# Fitting a helical minibinder to a Nudix hydrolase domain

The target surface in this design is a stretch of β-sheet, rich in hydrophobic side chains and bordered by loops and a helix near the C-terminus. It belongs to a Nudix hydrolase domain-containing protein from Microscillaceae. A 63-residue minibinder covers it with two helices and the loop that joins them.

Target sequence: MPPNFRLKAFCLLLRDNQMLLSKHFDKNRNDYFVRPLGGTVEFQERSEDTLRREINEEIGAEIIEPQLVTVMEDIFDYRGEPYHDVVFLYHAKFADASWYQKDDIVCTEMDGAVFPTYWLSLEEIKENGYRLVPDGLEAVLKNTLLS

Starting binder: MMTEREKSIYKIDVAIDASQSEIEFLENMKGDKPFGFENKAEGIQHLEDVKANLEKLKKEYEQ

The predicted pose of the binder on its target:
Amino acid sequence: MPPNFRLKAFCLLLRDNQMLLSKHFDKNRNDYFVRPLGGTVEFQERSEDTLRREINEEIGAEIIEPQLVTVMEDIFDYRGEPYHDVVFLYHAKFADASWYQKDDIVCTEMDGAVFPTYWLSLEEIKENGYRLVPDGLEAVLKNTLLS
Amino acid sequence: MMTEREKSIYKIDVAIDASQSEIEFLENMKGDKPFGFENKAEGIQHLEDVKANLEKLKKEYEQ
Repeated sequence: MPPNFRLKAFCLLLRDNQMLLSKHFDKNRNDYFVRPLGGTVEFQERSEDTLRREINEEIGAEIIEPQLVTVMEDIFDYRGEPYHDVVFLYHAKFADASWYQKDDIVCTEMDGAVFPTYWLSLEEIKENGYRLVPDGLEAVLKNTLLS
Repeated sequence: MMTEREKSIYKIDVAIDASQSEIEFLENMKGDKPFGFENKAEGIQHLEDVKANLEKLKKEYEQ
């Protein structure tokens, strides 16, 4: 059986050397991971539109100037089934600059699940022992934030 | 109505097309320092590798 294949769109929202990330617990690994906001690209939806929809659904914000950074793969197993996610990684800005002053943003998914979000630098991610996902995002951030 | 296999092939093609479009963007951009990469060549090589993996995956679905 071919692996489960999904398209994801994730958004880099940057404040100085920090990126806005939601925090999640992975009970199978017994660790915390952090990821950019975004979600699954729906059938016949453009990934840029996914980004706008998901950011609005999750935190109530509007983004502007989305630019595709790259395409990444995230390959993992879940319940004994292989998955192959392809991530469209975007950079964008908040339309309303007041969002850059918020430190207590809560991410709410459509199923009612609630996750804290944080402005985190790469150093802060390491200090907290968080796993940054998807794989390869750290390299993108190093080339972006340290240049 | 598309089958699940046909939906997967569709998604793979979308990802391949997006990767190719970004390669062309990087090839034509001014300067040599794209967002997220050391230089154009690294960004392009990454996307070529992603495309190669997706083409391989597509063949699995077509069998």

All the structures and binding outcomes here come from computation, and none has been measured. Each step mutates the binder and is compared with the best design so far.

## Step 1: Serine in place of Glu22, histidine in place of Gly36

Together, these mutations are predicted to destabilize the complex severely. In the starting binder, Glu22 in the first helix rests against the target's Leu68, while the backbone of Gly36 in the loop hydrogen-bonds to the target's Asn143 and Thr144. The variant has no reliable modelled placement. Histidine may crowd the loop, but the two mutations cannot be judged separately, and both are dropped.

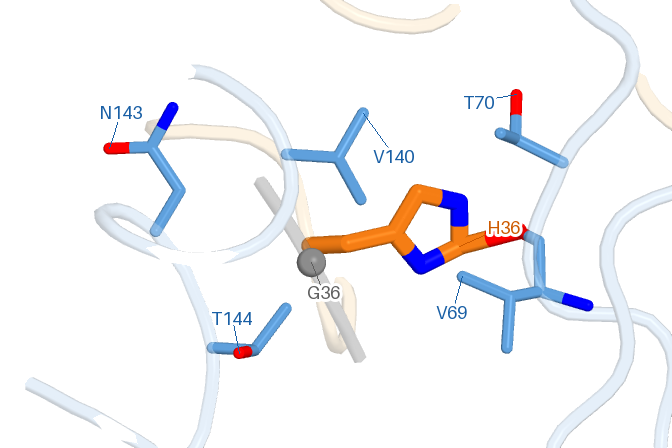
Histidine in place of binder Gly36 near target Val69, Asn143 and Thr144, with the old residue in gray, the new one in orange and the target in blue. Throughout, dashed lines are the polar contacts of just the one model drawn; the discussion ignores those that don't recur across predictions.

## Step 2: Phenylalanine in place of His46, tryptophan in place of Leu54

This pair in the second helix is predicted to destabilize the complex greatly. His46 touches the target's Thr70 and hydrogen-bonds to its Val71 backbone, and Leu54 meets its Phe5. Phenylalanine cannot make that bond, and tryptophan needs much more room than leucine. With no trustworthy structure for the variant, either could be responsible. Neither is kept.

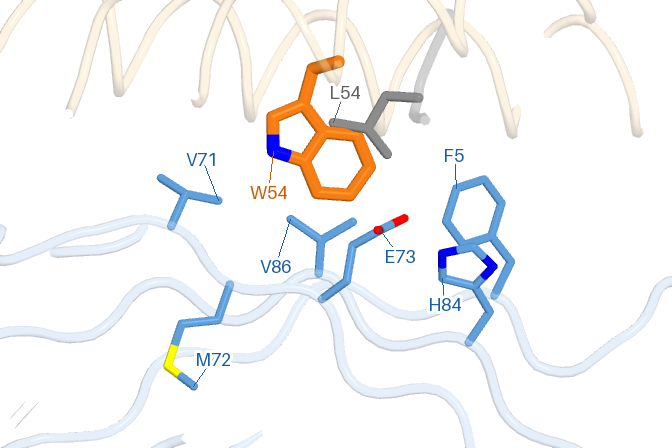
Tryptophan in place of binder Leu54, near target Phe5, Val71, Glu73 and Val86.

## Step 3: Glutamine in place of Glu22, methionine in place of Lys51

These mutations are predicted to stabilize the complex. Gln22 keeps glutamate's contact with the target's Leu68 and adds a hydrogen bond to that residue's backbone. An amide can donate a hydrogen bond where a charged carboxylate cannot, which may explain the gain.

Position 51, in the second helix, has no lasting target contact before or after, though methionine could help indirectly. Binder Ala15 loosens its contact with target Val86. Both mutations enter the best design so far.

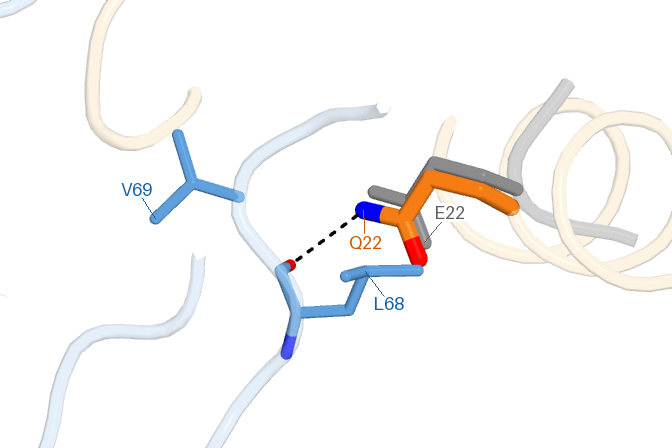
Glutamine in place of binder Glu22, beside target Leu68 and Val69.

## Step 4: Aspartate in place of Glu38

Shortening this loop residue is predicted to leave the stability of the complex about the same. Both acids only graze the target's Asn143, so there seems to be little to gain or lose. Glu38 stays.

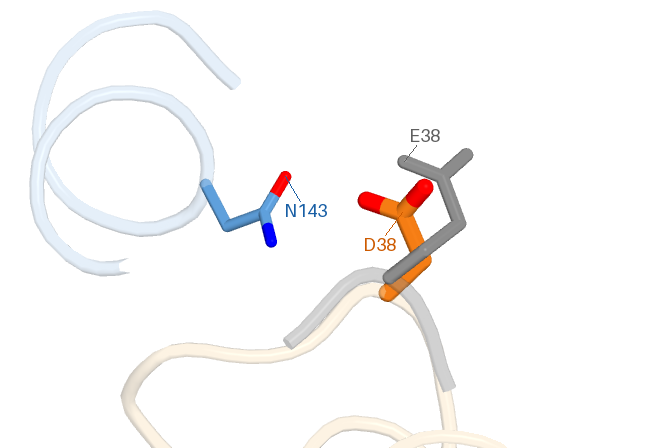
Aspartate in place of binder Glu38, near target Asn143.

## Step 5: Glutamate in place of Leu57

The complex is predicted to be about as stable as before. Leu57, in the second helix, lies against the target's Phe5, whereas glutamate only brushes Pro3, Phe5 and His84. Binder Val50 gains a contact with target Glu73, which might offset the looser fit. Leucine is retained.

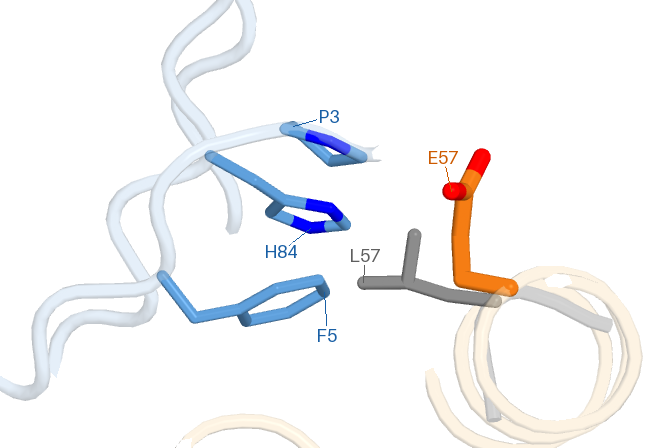
Glutamate in place of binder Leu57, near target Pro3, Phe5 and His84.

## Step 6: Arginine in place of Leu54

On its own, this mutation is predicted to destabilize the complex sharply. In the best design so far, Leu54 makes only light contact with the target's Glu73 and Val86, yet the arginine variant finds no convincing position on the target. A long, charged side chain probably fits poorly between helix and sheet, even with a glutamate nearby. Leu54 stays.

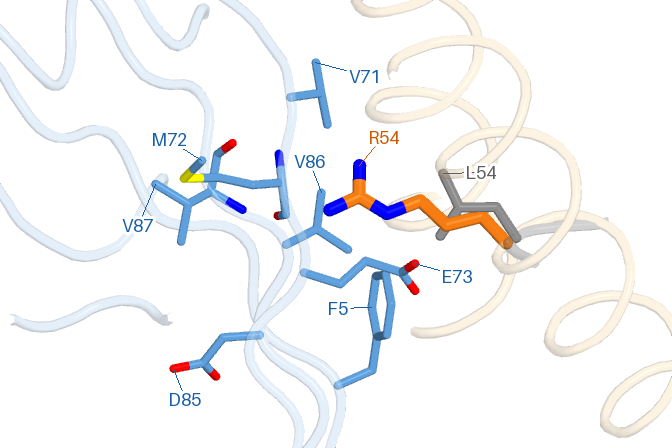
Arginine in place of binder Leu54, overlaid on the earlier design's pose near target Phe5, Glu73 and Val86.

## Step 7: Histidine in place of Glu38

The predicted stability of the complex hardly moves. Like glutamate and aspartate, histidine just skims the target's Asn143. This position appears indifferent to both the loss of charge and the arrival of a ring, and the mutation is not adopted.

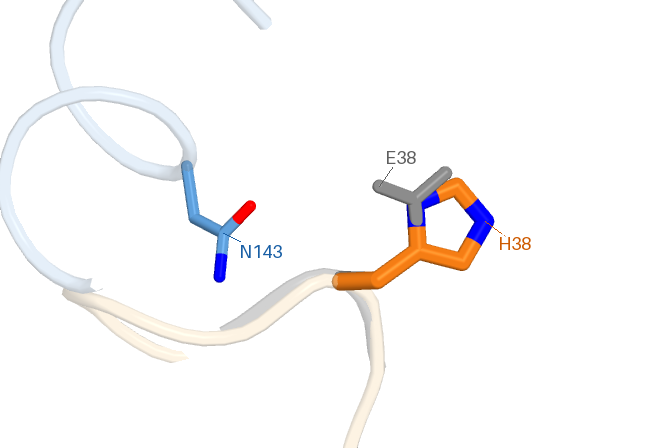
Histidine in place of binder Glu38, near target Asn143.

## Step 8: Leucine in place of Ala15, glutamine in place of Glu60

The combination is predicted to destabilize the complex by a wide margin. Ala15, in the first helix, lightly touches the target's Leu7, Val86 and Phe88. Leucine presses against them, but binder Val14 loses its own contact with Leu7. Position 60 has no persistent target contact with either side chain.

Leucine may be wedging the helix away from the sheet, although this step does not isolate its effect. Both mutations are discarded.

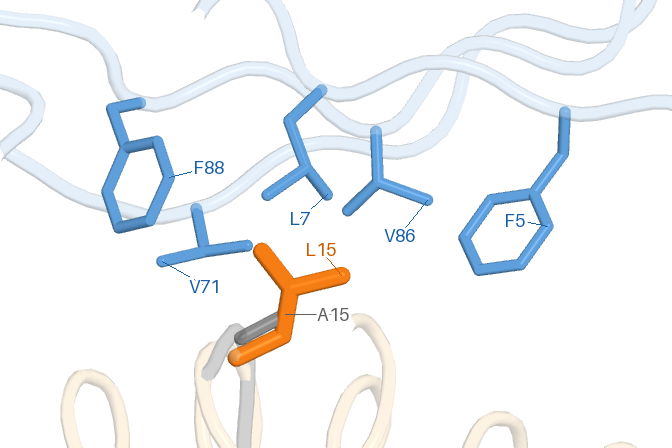
Leucine in place of binder Ala15, facing target Leu7, Val86 and Phe88.

## Step 9: Arginine in place of Phe37

This loop mutation is predicted to destabilize the complex. Phe37 sits against the target's Thr70, while arginine instead meets Asn143 and Ser147 and forms a backbone-to-backbone hydrogen bond with Asn143. Binder Phe35 loses contact with target Leu14 and His91, and Gly36 loses its bond to Asn143.

New contacts from binder Lys7, Tyr10 and Val50 do not make up the difference. The aromatic ring likely helps seat the whole loop, and Phe37 is kept.

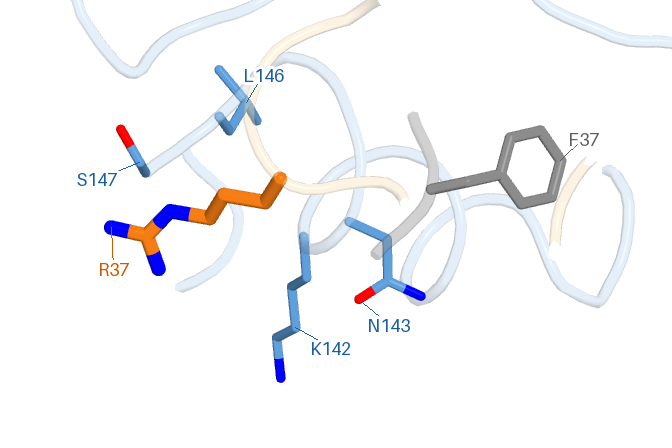
Arginine in place of binder Phe37 near target Asn143 and Ser147, with the old binder overlaid on the new pose.

## Step 10: Tyrosine in place of His46

Tyrosine is predicted neither to stabilize nor to destabilize the complex appreciably. Here His46 hydrogen-bonds to the target's Thr70 and Val71 backbone, whereas tyrosine has only glancing contact with Thr70, Val71 and Met72. Binder Val50 picks up target Glu73. The histidine's bonds seem dispensable, at least with another ring in its place, but with no gain His46 remains.

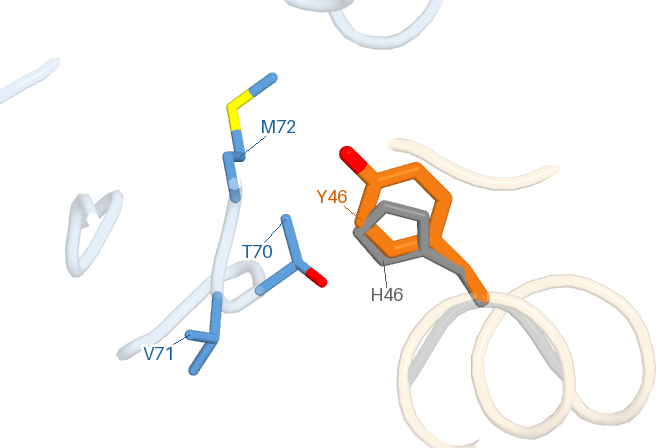
Tyrosine in place of binder His46, beside target Thr70, Val71 and Met72.

## Step 11: Arginine in place of Glu60

Reversing this charge is predicted to make essentially no difference to the complex. Neither side chain keeps in contact with the target from this spot late in the second helix, which probably explains the tolerance. Glu60 stays.

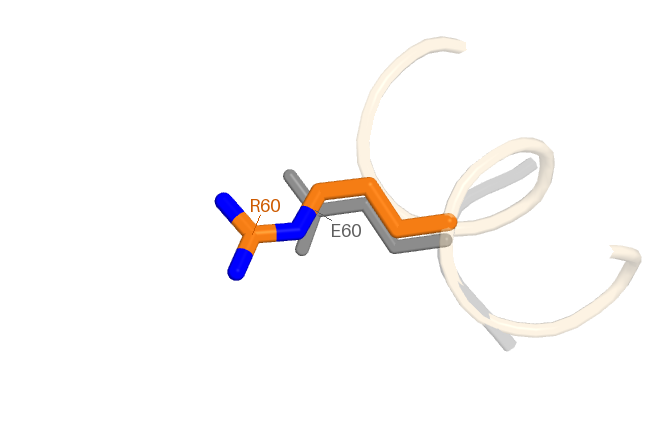
Arginine in place of binder Glu60, with no target residue close enough to be drawn.

## Step 12: Serine in place of Ala18, lysine in place of Leu54

These mutations are predicted to destabilize the complex heavily. Ala18, in the first helix, nestles against the target's Phe88, and Leu54 skims its Glu73 and Val86. The variant cannot be placed on the target with confidence.

Both changes bring polar groups toward hydrophobic surface. Lysine may share arginine's difficulty at position 54, leaving the effect of serine unknown. Neither is carried forward.

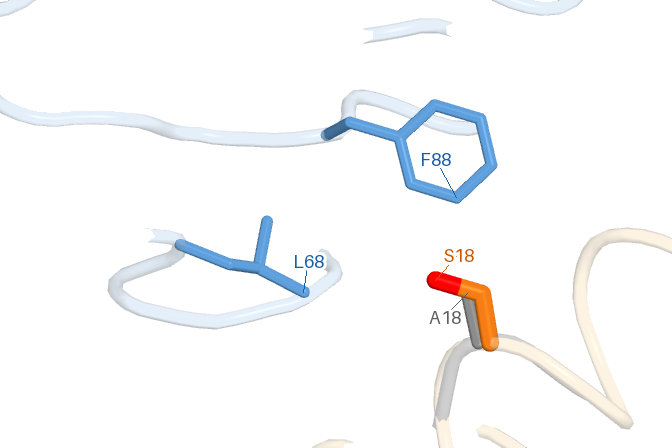
Serine in place of binder Ala18, overlaid on the earlier design's pose near target Leu68 and Phe88.

## Step 13: Glutamine in place of Lys11

This mutation in the first helix is predicted to stabilize the complex. Lys11 lies across the target's Phe5 and Leu7 and hydrogen-bonds to the Phe5 backbone. Glutamine keeps the side-chain contacts but bonds to the backbone of target Val41 instead. Binder Lys7 and Tyr10 gain contacts with target Phe43 and Gln44, respectively, and Val14 shifts from target Leu7 to Phe88.

A neutral amide may suit these hydrophobic surroundings better than a charge, letting the helix settle. Gln11 joins Gln22 and Met51 in the best design so far.

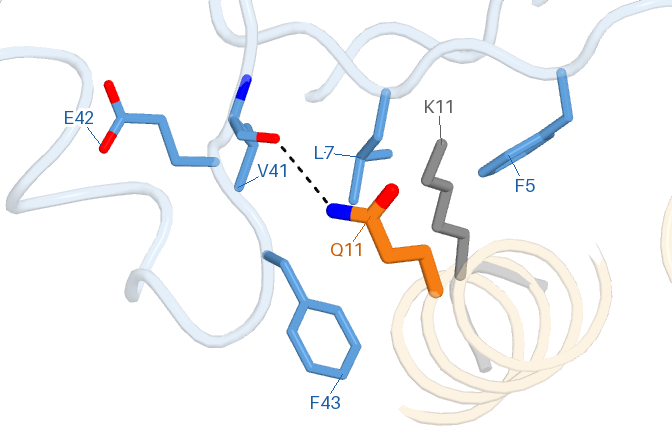
Glutamine in place of binder Lys11, among target Phe5, Leu7, Val41 and Phe43.

## Step 14: Threonine in place of Phe37, asparagine in place of His46

This pair is predicted to destabilize the complex. Both original rings touch the target's Thr70, and His46 also bonds to its Val71 backbone. Thr37 merely grazes target Asn143 and Ser147, and Asn46 makes no sustained contact.

Binder Gly36 again loses its bond to Asn143, as it did with arginine at position 37. That suggests an unseated loop, though asparagine may contribute too. Both mutations are set aside.

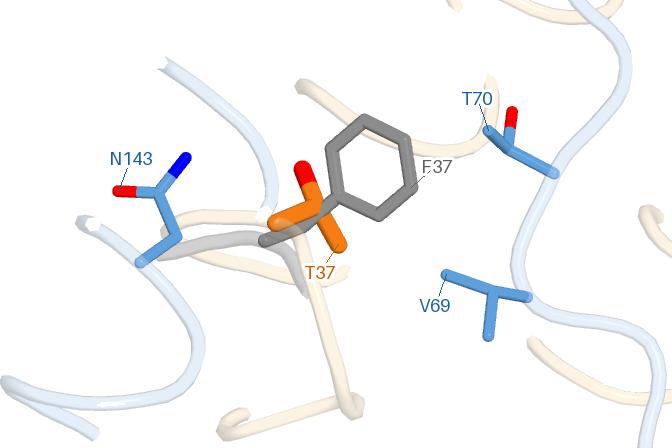
Threonine in place of binder Phe37, near target Val69, Thr70 and Asn143.

## Step 15: Glutamine in place of Gly36

The mutation is predicted to destabilize the complex strongly. Glutamine touches the target's Val69, hydrogen-bonds to its backbone and preserves glycine's bond to Asn143. However, the bond to Thr144 disappears, and binder Val50 loses contact with target Val71.

The loop may need glycine's small size or unusual backbone freedom, which would also fit the histidine variant in step 1. Gly36 stays.

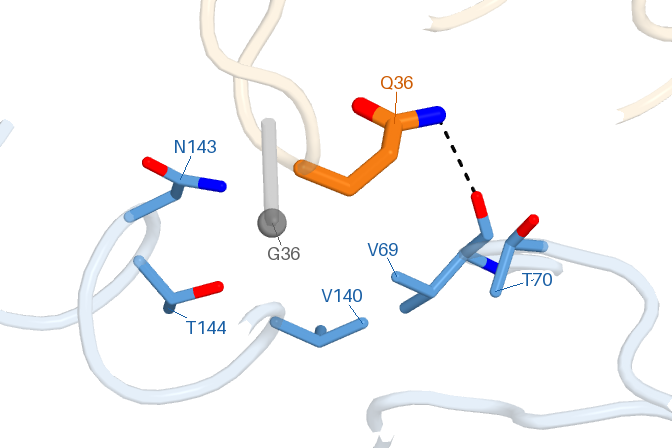
Glutamine in place of binder Gly36, near target Val69, Asn143 and Thr144.

## Step 16: Phenylalanine in place of Leu54

This swap is predicted to destabilize the complex substantially. Leucine lightly touches the target's Glu73, His84 and Val86, while phenylalanine sits firmly against Val71, Glu73 and Val86. In the first helix, Gln11 loses its bond to target Val41, and Val14 and Ala15 both lose target Phe88.

The ring appears to displace the neighbouring helix. Tryptophan, arginine, lysine and phenylalanine all reach farther than leucine, so limited space could explain every variant tried here. Leu54 is retained.

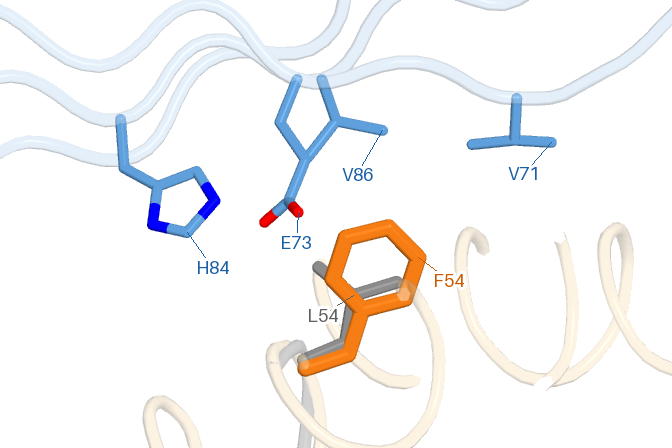
Phenylalanine in place of binder Leu54, against target Val71, Glu73 and Val86.

## The resulting design

The best design overall comes from step 13, with glutamine in place of Lys11, glutamine in place of Glu22 and methionine in place of Lys51. Its interface is modelled with confidence, and its complex is predicted to be far more stable than the starting one.

Final binder: MMTEREKSIYQIDVAIDASQSQIEFLENMKGDKPFGFENKAEGIQHLEDVMANLEKLKKEYEQ

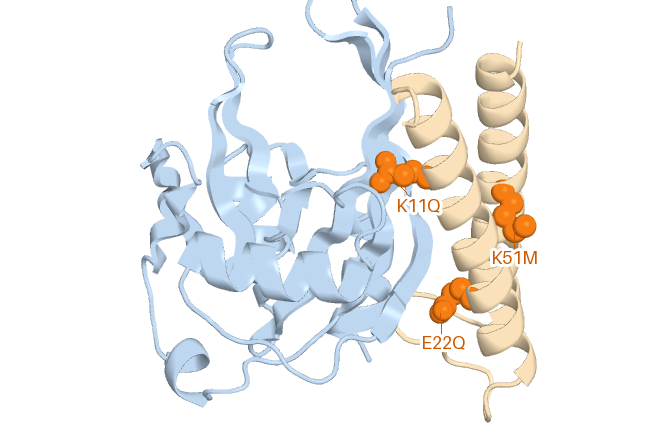
The whole final complex, with the target in pale blue, the binder in pale orange and the side chains that differ from the start as orange spheres.

## What this target wants from a binder

Along the first helix, the predictions favor neutral amides that reach the target's backbone: Gln11 to Val41 and Gln22 to Leu68, though Gln22 was only tested alongside Met51. Between them, binder Val14, Ala15 and Ala18 cover target Phe88. Keeping the alanines looks prudent, although each was only changed as part of a pair.

In the loop, the predictions favor glycine at position 36, bonding to target Asn143 and Thr144, and an aromatic ring at 37, against target Thr70. Binder Phe35, never mutated, covers the target's Leu14, Val69, His91 and Thr144.

In the second helix, Leu47 and Val50 meet target Val71, Asn53 bonds to target Glu73, and Tyr61 holds the target's N-terminal segment, all likewise unmutated. Position 54 is best left as leucine, while positions 38, 46, 57 and 60 each tolerate at least one substitution.

The main things to avoid are longer side chains at 54, any side chain at 36 and the loss of the ring at 37. In these models, a new local contact is a poor trade when it unseats the rest of the binder.